# Substitutions in a nanobody designed against prefoldin subunit alpha

The target was prefoldin subunit alpha from a Micrarchaeota archaeon.

Target sequence: MKQEEILAHARMYSQQKQAVEKEVEKLSVSLMELRNSVKTVEELEENAGLVPIGGGAFVHADLHKEKVVIPIGSGYAKEYTPKDADKEISKRIELTENALKKMRGELGKIDEQMARLEKEYRALKKE

Starting nanobody, numbered sequentially along the chain: DVQLVESGGGLVQPGGSLRLSCAASESIFSGNAMAWYRQGPGEQRELVAVILSLGFTTYADSVKGRFTISRDNAKNMVYLLMSNLRPEDTAVYYCNRPFDGPWGQGTQVTVSS

Co-folded model of the target and the binder:
């Protein structure tokens, strides 16, 4: 493999590594939010609550724990009982954990290929 | 096993489009990144685009915004959709997994008025 080919592959793998790492960050945040949500559903109390509105501000709200509204995509949401909400959120946690495992596996493959490129580059420079 | 078979090349006018296909053996394709390369007349083979097994893509600057790499993991197929083609895109196009393997025969793309 010639020097120009090694550098081109390394550049593309570096860019792909950054993109995969960004996706891992997004999924990691989503997983944290899902885990917090399932805790909230399991500990939900009726009466007053504080709803964040951004910038560190909150509004007071009355909470009704009989129904939980969960987004299901495309701007739609569905009502669940707390038990069914727990089940749905737990399913999403498992799916997100599986996606993270796959993404981290992909990072491992990228790292292996980049290490191989480094070895080839060093061998080329010593000849 | 069948190694690599590129297809879909041809003669096209500047500004035109072509869709290249690559059938790869499972041993080459499964779980691996796949890439398109090209070699113009008298030039060295150059990397055009890479797609990871999970679908992440990167492109050479010369084709970014005009070419789209994709894959079908169920069929062990890789595609390159080439749009807004220019005379400098004239080359034999090859697919392969990065860093490895024998090369296929490639598919000729000629962009000429």
């Amino acid at each position: 493999m010639k020097q120009e080919e090694i550098l081109a592959h390394a550049r593309m793998y570096s860019q792909q590594k950054q993109a995969v790492e960004k996706e891992v960050e997004k999924l990691s945040v989503s997983l944290m939010e899902l885990r917090n949500s399932v805790k909230t559903v399991e500990e939900l109390e009726e009466n007053a609550g504080l709803v964040p509105i951004g910038g560190g501000a909150f509004v007071h709200a009355d909470l009704h724990k009989e129904k939980v509204v969960i987004p299901i995509g495309s701007g739609y949401a569905k009502e669940y009982t707390p038990k069914d909400a727990d089940k749905e959120i737990s399913k999403r946690i498992e799916l997100t954990e599986n996606a993270l495992k796959k993404m981290r596996g992909e990072l491992g493959k990228i790292d292996e290929q980049m290490a191989r490129l480094e070895k080839e580059y060093r061998a080329l420079k010593k000849e | 096993d069948v190694q690599l078979v590129e297809s879909g090349g041809g003669l096209v006018q500047p500004g035109g489009s072509l869709r290249l296909s690559c059938a790869a053996s499972e041993s080459i394709f499964s779980g691996n990144a796949m890439a398109w390369y090209r070699q113009g007349p008298g030039e060295q083979r150059e990397l055009v685009a890479v797609i990871l097994s999970l679908g992440f893509t990167t492109y050479a600057d010369s084709v970014k915004g005009r070419f789209t790499i994709s894959r079908d993991n169920a069929k062990n197929m890789v595609y390159l959709l080439m749009s807004n083609l220019r005379p400098e895109d004239t080359a034999v196009y090859y697919c392969n997994r990065p860093f490895d393997g024998p090369w296929g025969q490639g598919t000729q793309v000629t962009v000429s008025s």

All structures and outcomes were computed rather than measured, each effect coming from a comparison of predicted interfaces.

## Trial 1: P98V

Valine replaced the binder's P98, a CDR3 residue that rested against the target's Y13. The variant was a poorer predicted binder than the starting design and was set aside. It had no reliable placement on the target, so contacts could not explain the result.

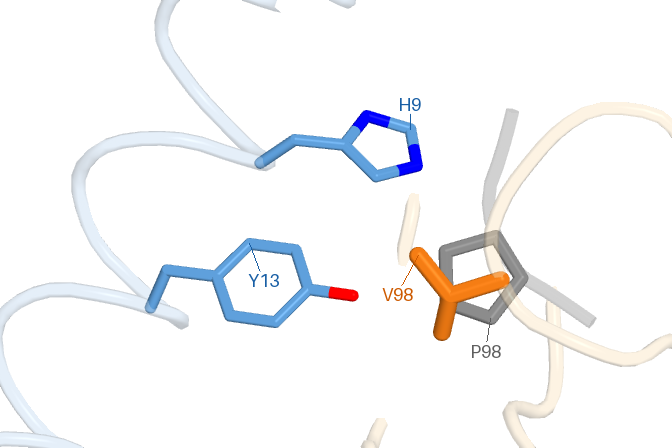
P98V beside target residues H9 and Y13, with the old side chain in gray, the new one in orange and the target's residues in blue. Each close-up shows one of several predicted models, with close polar atoms joined by dashes; a bond that most other predictions lack is treated as absent in the text.

## Trial 2: S53D/P98V

The same valine was paired with aspartate at the binder's S53, a CDR2 residue that hydrogen-bonded to the target's E106. This pair came out ahead in the prediction and became the best design so far.

D53 formed a salt bridge with the target's K109, despite lying near the negatively charged E106, while V98 touched the target's H9 and Y13. Since P98V alone had fallen behind, S53D made the difference, perhaps by anchoring CDR2 through the salt bridge. Whether it needed the valine was not tested.

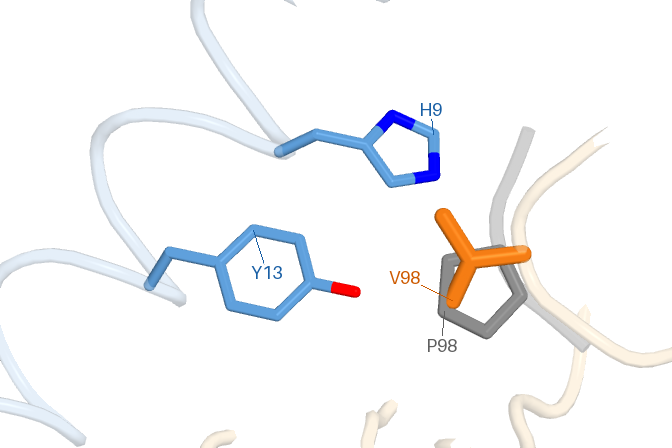
P98V with the target's H9 and Y13.

## Trial 3: I51K/L54A

In CDR2, I51 only grazed the target's Q16, whereas L54 lay against its K102, M103 and E106. Changing them to lysine and alanine was predicted to weaken binding greatly. No dependable complex emerged. The added charge or the loss of leucine's nonpolar surface could have been responsible.

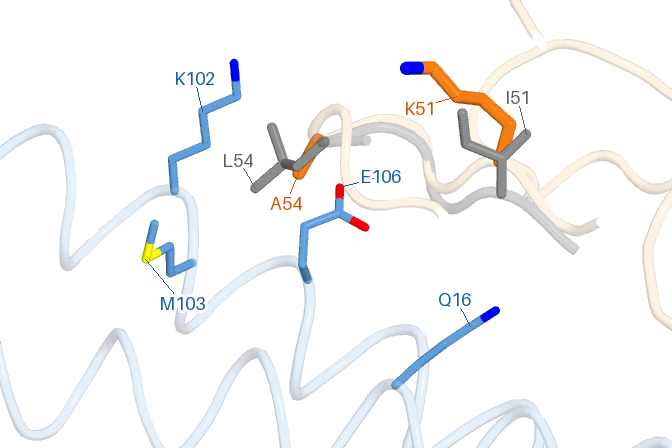
I51K/L54A with the target's Q16, K102, M103 and E106.

## Trial 4: V50T

Threonine replaced the similarly shaped V50 in CDR2, which touched the target's M12 and made a backbone hydrogen bond to its Q16. Predicted binding was essentially unchanged, and the substitution was not kept.

T50 still met M12 and hydrogen-bonded to Q16, but the binder's T58 lost its own bond to Q16. The binder's L47 and F99 also lost contact with the target's A8 and Q113, respectively. Gains and losses may have cancelled.

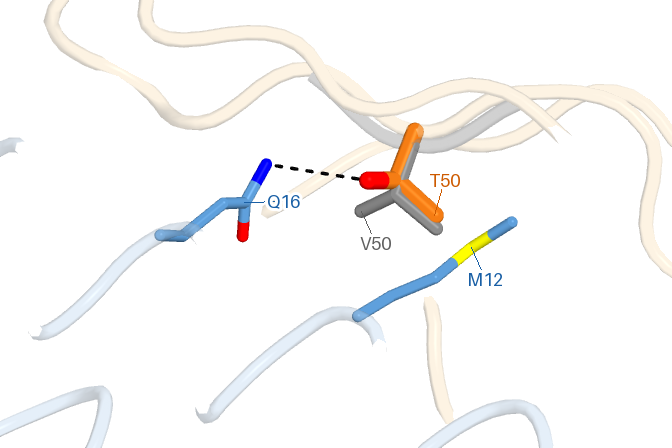
V50T with the target's M12 and Q16.

## Trial 5: L52K

The binder's L52, in CDR2, sat among the target's helical residues Y13, Q16, E106 and I110. With lysine there, the design underperformed badly in silico and could not be placed with confidence. Although E106 offered an opposite charge, the surface formed by Y13 and I110 probably suited a nonpolar side chain.

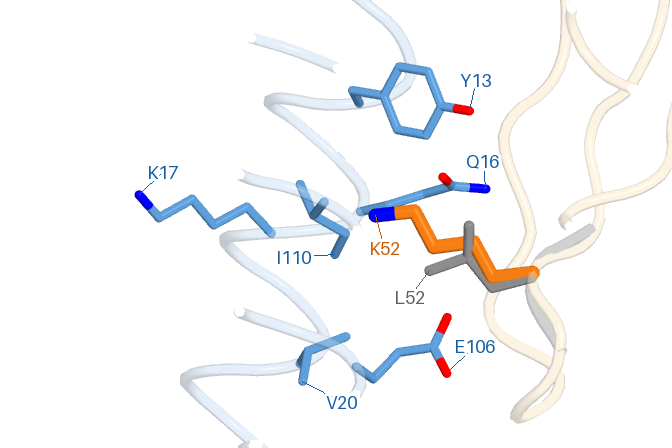
L52K laid onto the earlier design's pose, with the target's Y13, Q16, K17, V20, E106 and I110.

## Trial 6: F56I

Isoleucine replaced F56 in CDR2, which covered the target's A19, V20, E23 and M103 and made a backbone hydrogen bond to its Q16. The variant was predicted to bind far worse. Its position on the target was uncertain, but a smaller, branched side chain plausibly could not span the patch that the flat ring had covered.

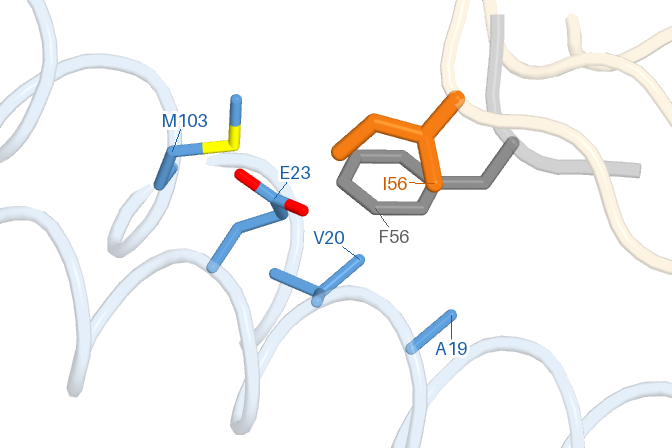
F56I with the target's A19, V20, E23 and M103.

## Trial 7: F56Q/V98I

Glutamine took the place of the binder's F56 on that same patch, and isoleucine replaced V98, which touched the target's H9 and Y13. The pair came out far behind in the prediction, with no trustworthy binding arrangement. A polar amide seemed ill suited to a largely nonpolar patch, although its effect could not be separated from the extra bulk at position 98.

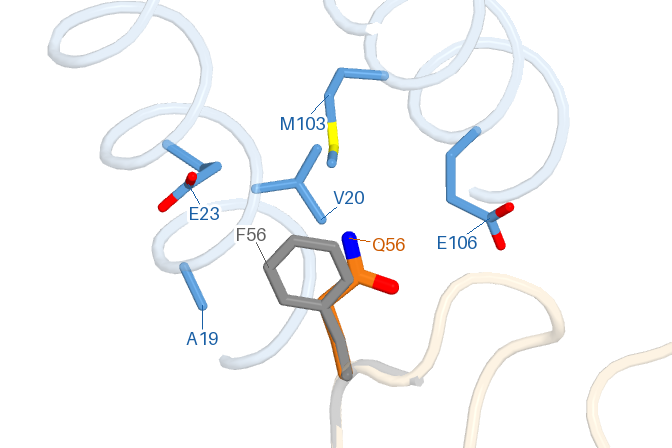
F56Q laid onto the earlier design's pose, with the target's A19, V20, E23, M103 and E106.

## Trial 8: D53Y

The binder's D53, close to the target's E106 and paired with its K109, was changed to tyrosine. The result was a much poorer predicted binder whose contacts could not be read reliably. Tyrosine removed the charge needed for the salt bridge, and its ring may also have crowded the site.

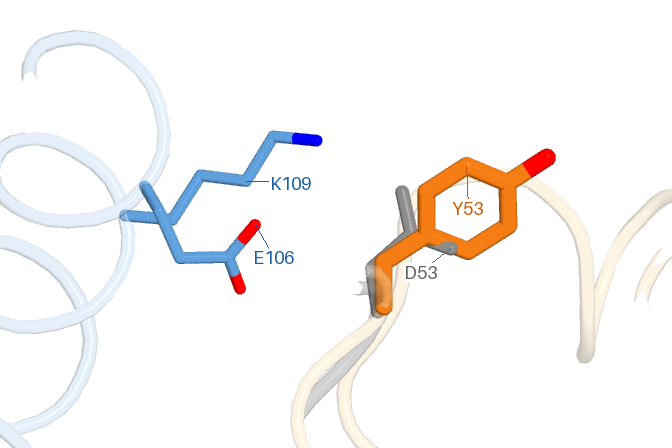
D53Y with the target's E106 and K109.

## Trial 9: V50Y/L52Y

Tyrosines replaced two CDR2 residues: V50, beside the target's M12 and Q16, and L52, beside its Y13, Q16, E106 and I110. Together they were predicted to weaken binding sharply. No convincing complex was found. The rings may have been too large for this closely fitted region, though neither could be blamed individually.

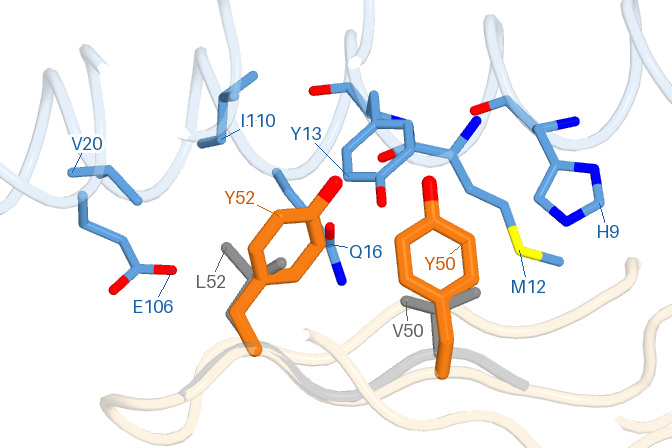
V50Y/L52Y laid onto the earlier design's pose, with target residues including M12, Y13, Q16, E106 and I110.

## Trial 10: F99W

In CDR3, F99 leaned on the target's M1, Q113, R116 and L117. Enlarging it to tryptophan gave a design that underperformed in silico.

W99 kept those partners, reached the target's E120 and hydrogen-bonded to Q113, while the binder's L47 lost contact with the target's A8. The local gains did not explain the outcome, although the larger ring may have shifted how the nanobody sat.

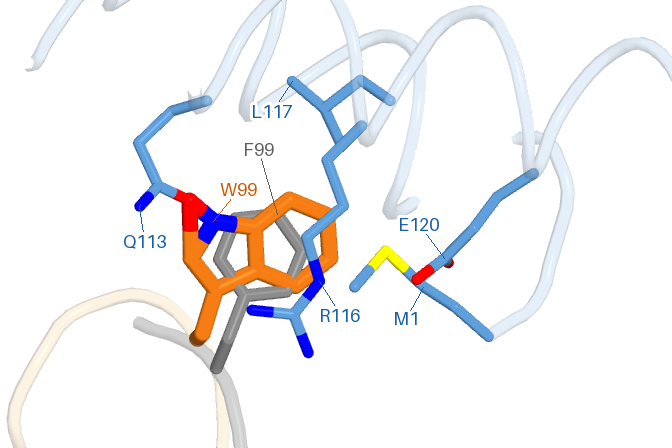
F99W with the target's M1, Q113, R116, L117 and E120.

## Trial 11: F99D

Aspartate replaced the binder's F99, removing the ring that met the target's M1, Q113, R116 and L117. This variant was predicted to bind worse.

D99 touched Q113 and formed a salt bridge with R116, but no longer reached M1 or L117. Elsewhere, the binder's D53 lost its bridge to the target's K109, and V98 parted from the target's H9. The new charge pair apparently did not repay these losses.

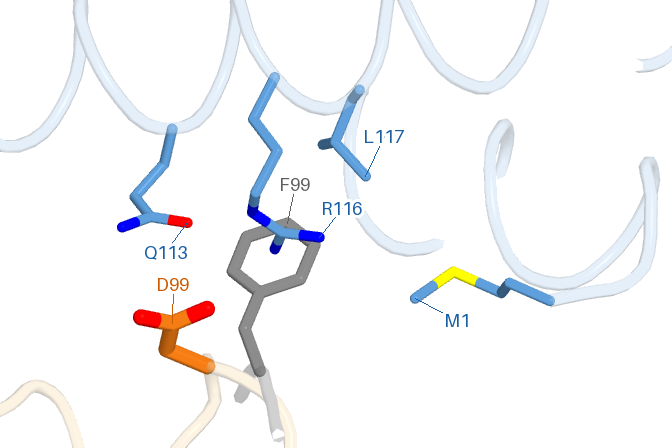
F99D with the target's M1, Q113, R116 and L117.

## Trial 12: V98D

The binder's V98, lying against the target's H9 and Y13, became aspartate. The design fell far behind in the prediction and lacked a well-defined placement. Pressing a carboxylate against those rings would probably have cost it favorable contact with water.

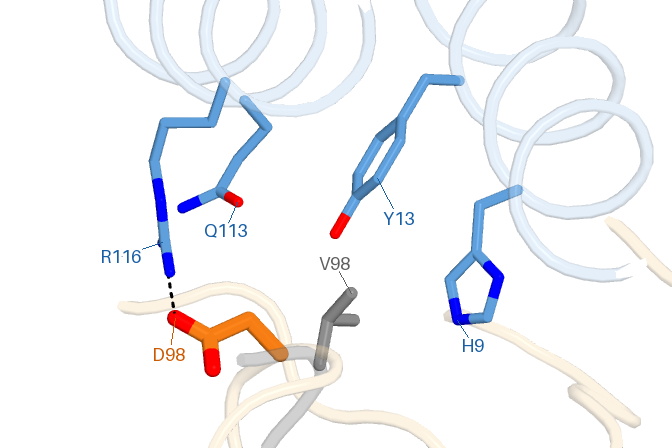
V98D with the target's H9, Y13, Q113 and R116.

## Trial 13: L54R

Arginine replaced the binder's L54, which contacted the target's K102, M103 and E106. Binding was predicted to be much weaker, leaving S53D/P98V as the best design so far. The modelled complex was unreliable. Arginine could in principle have paired with E106, but repulsion from K102 and a poorer fit against M103 may have mattered more.

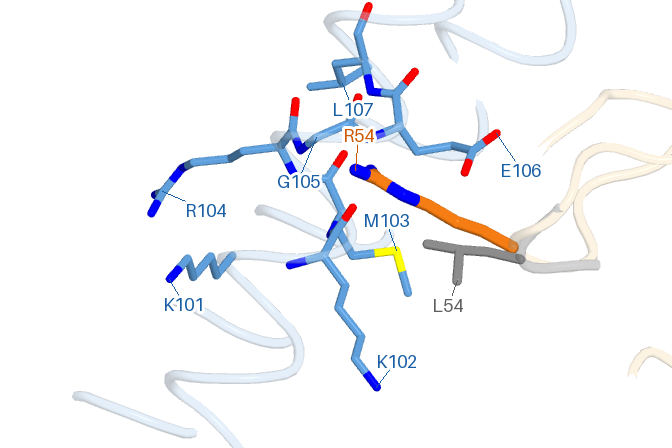
L54R laid onto the earlier design's pose, with target residues K101 through L107.

## Trial 14: T58A

T58 in CDR2, which touched the target's M12, Q15 and Q16 and hydrogen-bonded to Q16, was shortened to alanine. The variant outperformed the best design so far by a wide margin in silico, and T58A was carried forward.

A58 retained contact with M12 and Q16 but gave up Q15 and the hydrogen bond. Contacts alone did not explain the gain. The smaller side chain possibly let CDR2 settle more comfortably against the helix.

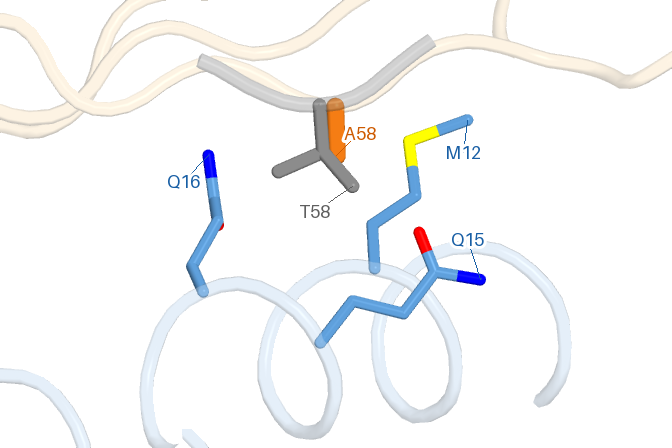
T58A with the target's M12, Q15 and Q16.

## Trial 15: V50T

With A58 in place, threonine again replaced the binder's V50, which still touched the target's M12 and made a backbone hydrogen bond to its Q16. The substitution was predicted to strengthen binding and joined the best design so far.

T50 kept the M12 contact and hydrogen-bonded to Q16, and the binder's L54 gained a backbone hydrogen bond to the target's E106. In trial 4, the same substitution had cost T58 its bond to Q16. Alanine had no such bond to lose, which may explain why the outcome depended on the background.

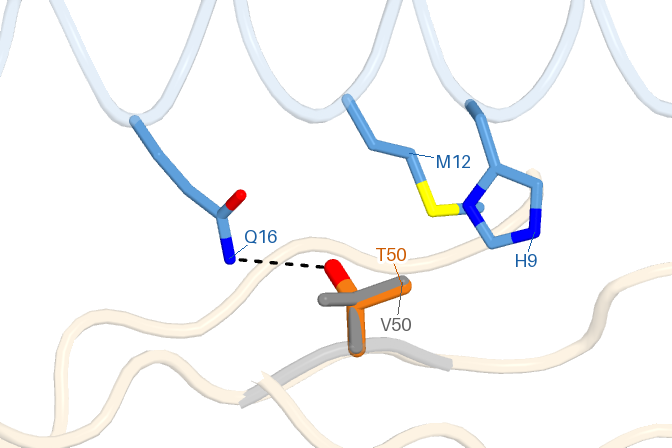
V50T with the target's H9, M12 and Q16.

## Trial 16: F56L

Leucine was tried in place of the binder's F56, which spanned the target's A19, V20, E23 and M103. It made a far poorer predicted binder.

L56 kept the backbone hydrogen bond to the target's Q16 and touched Q16 and A19, but lost V20, E23 and M103. The backbone bond from the binder's L54 to the target's E106 also disappeared. As with isoleucine, nonpolar character seemed insufficient without the ring's reach.

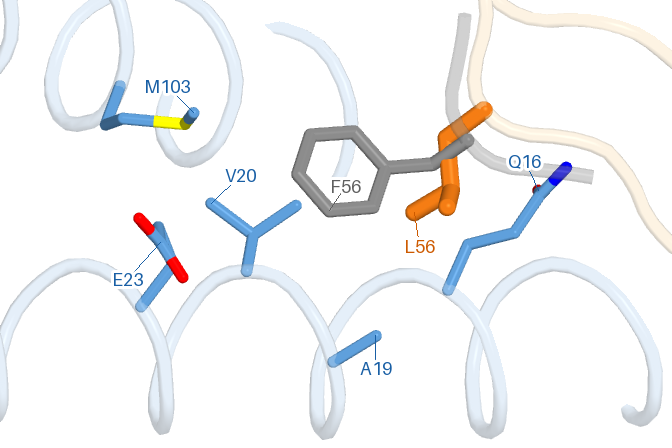
F56L with the target's Q16, A19, V20, E23 and M103.

## Trial 17: A35V

Valine replaced A35 in CDR1, which lay just within reach of the target's H9. The prediction put the variant about level with the best design so far, and alanine was retained. V35 made fuller contact with H9, but this apparently added little.

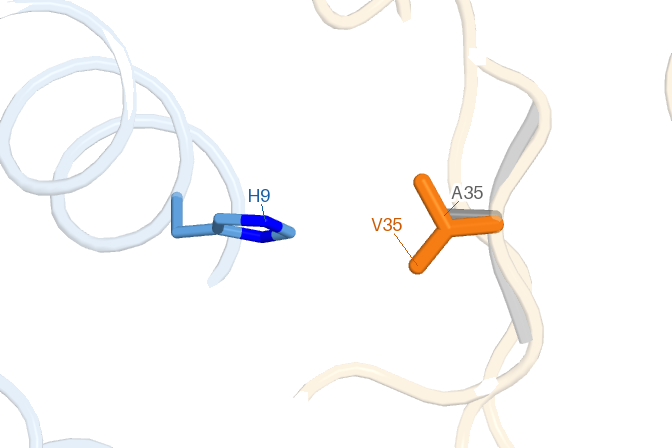
A35V with the target's H9.

## Trial 18: F56M/A58W

Methionine replaced the binder's F56, on the target's A19, V20, E23 and M103, and tryptophan replaced A58, on the target's M12 and Q16. The combination was predicted to bind much worse and was dropped.

M56 preserved the ring's contacts except E23, and W58 added packing and a hydrogen bond with the target's Q15. However, the binder's L52 lost the target's Y13 and I110, and its L47 lost the target's A8. Bulk at position 58 may have pushed the surfaces apart, though the missing ring at 56 could also have contributed.

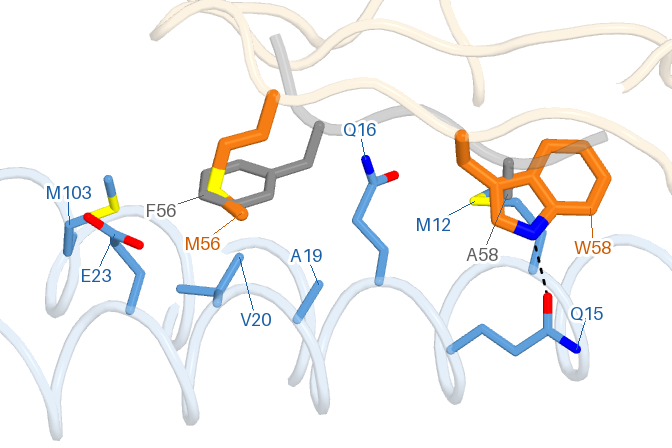
F56M/A58W with the target's M12, Q15, Q16, A19, V20, E23 and M103.

## The final design: V50T/S53D/T58A/P98V

The best design overall came from trial 15. It was predicted to bind far better than the starting nanobody, and its interface was modelled with confidence.

Final sequence: DVQLVESGGGLVQPGGSLRLSCAASESIFSGNAMAWYRQGPGEQRELVATILDLGFTAYADSVKGRFTISRDNAKNMVYLLMSNLRPEDTAVYYCNRVFDGPWGQGTQVTVSS

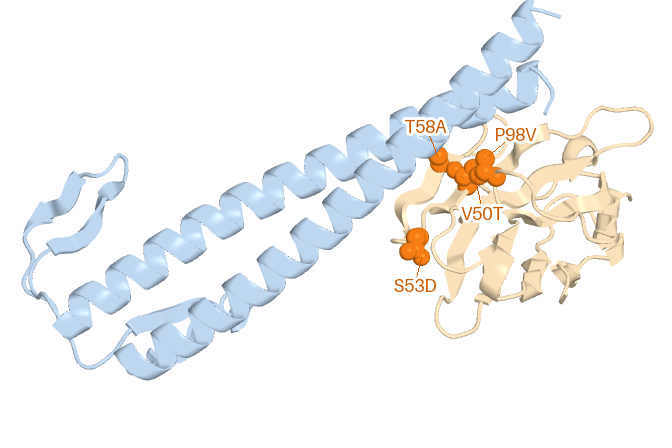
The whole final complex, with the target in pale blue, the binder in pale orange and the side chains changed by V50T/S53D/T58A/P98V as orange spheres.

## What this target wants from a binder

The predictions favored a CDR2 fitted closely to the target's helices. This meant leucine at binder position 52 against the target's Y13 and I110, leucine at 54 against its M103, and phenylalanine at 56 across its A19, V20 and M103. Around this nonpolar core, they favored aspartate at 53 to pair with the target's K109, a small alanine at 58 and, once that alanine was present, threonine at 50 to hydrogen-bond with the target's Q16.

In CDR3, phenylalanine at 99 was preferred to a larger ring or an acid, and valine at 98 was favored only alongside D53. The binder's G31 and D100 and its framework residues Y37, Q44, R45 and L47 also met the target, but their importance was not tested.

The predictions argued against charges at the nonpolar positions 52, 54, 98 and 99, against smaller side chains at 56 and against tyrosine at 53. Large rings at 50, 52 and 58 also appeared unfavorable, though they were tried only in combinations. An added local contact was a poor guide to predicted binding when it came at the cost of contacts elsewhere.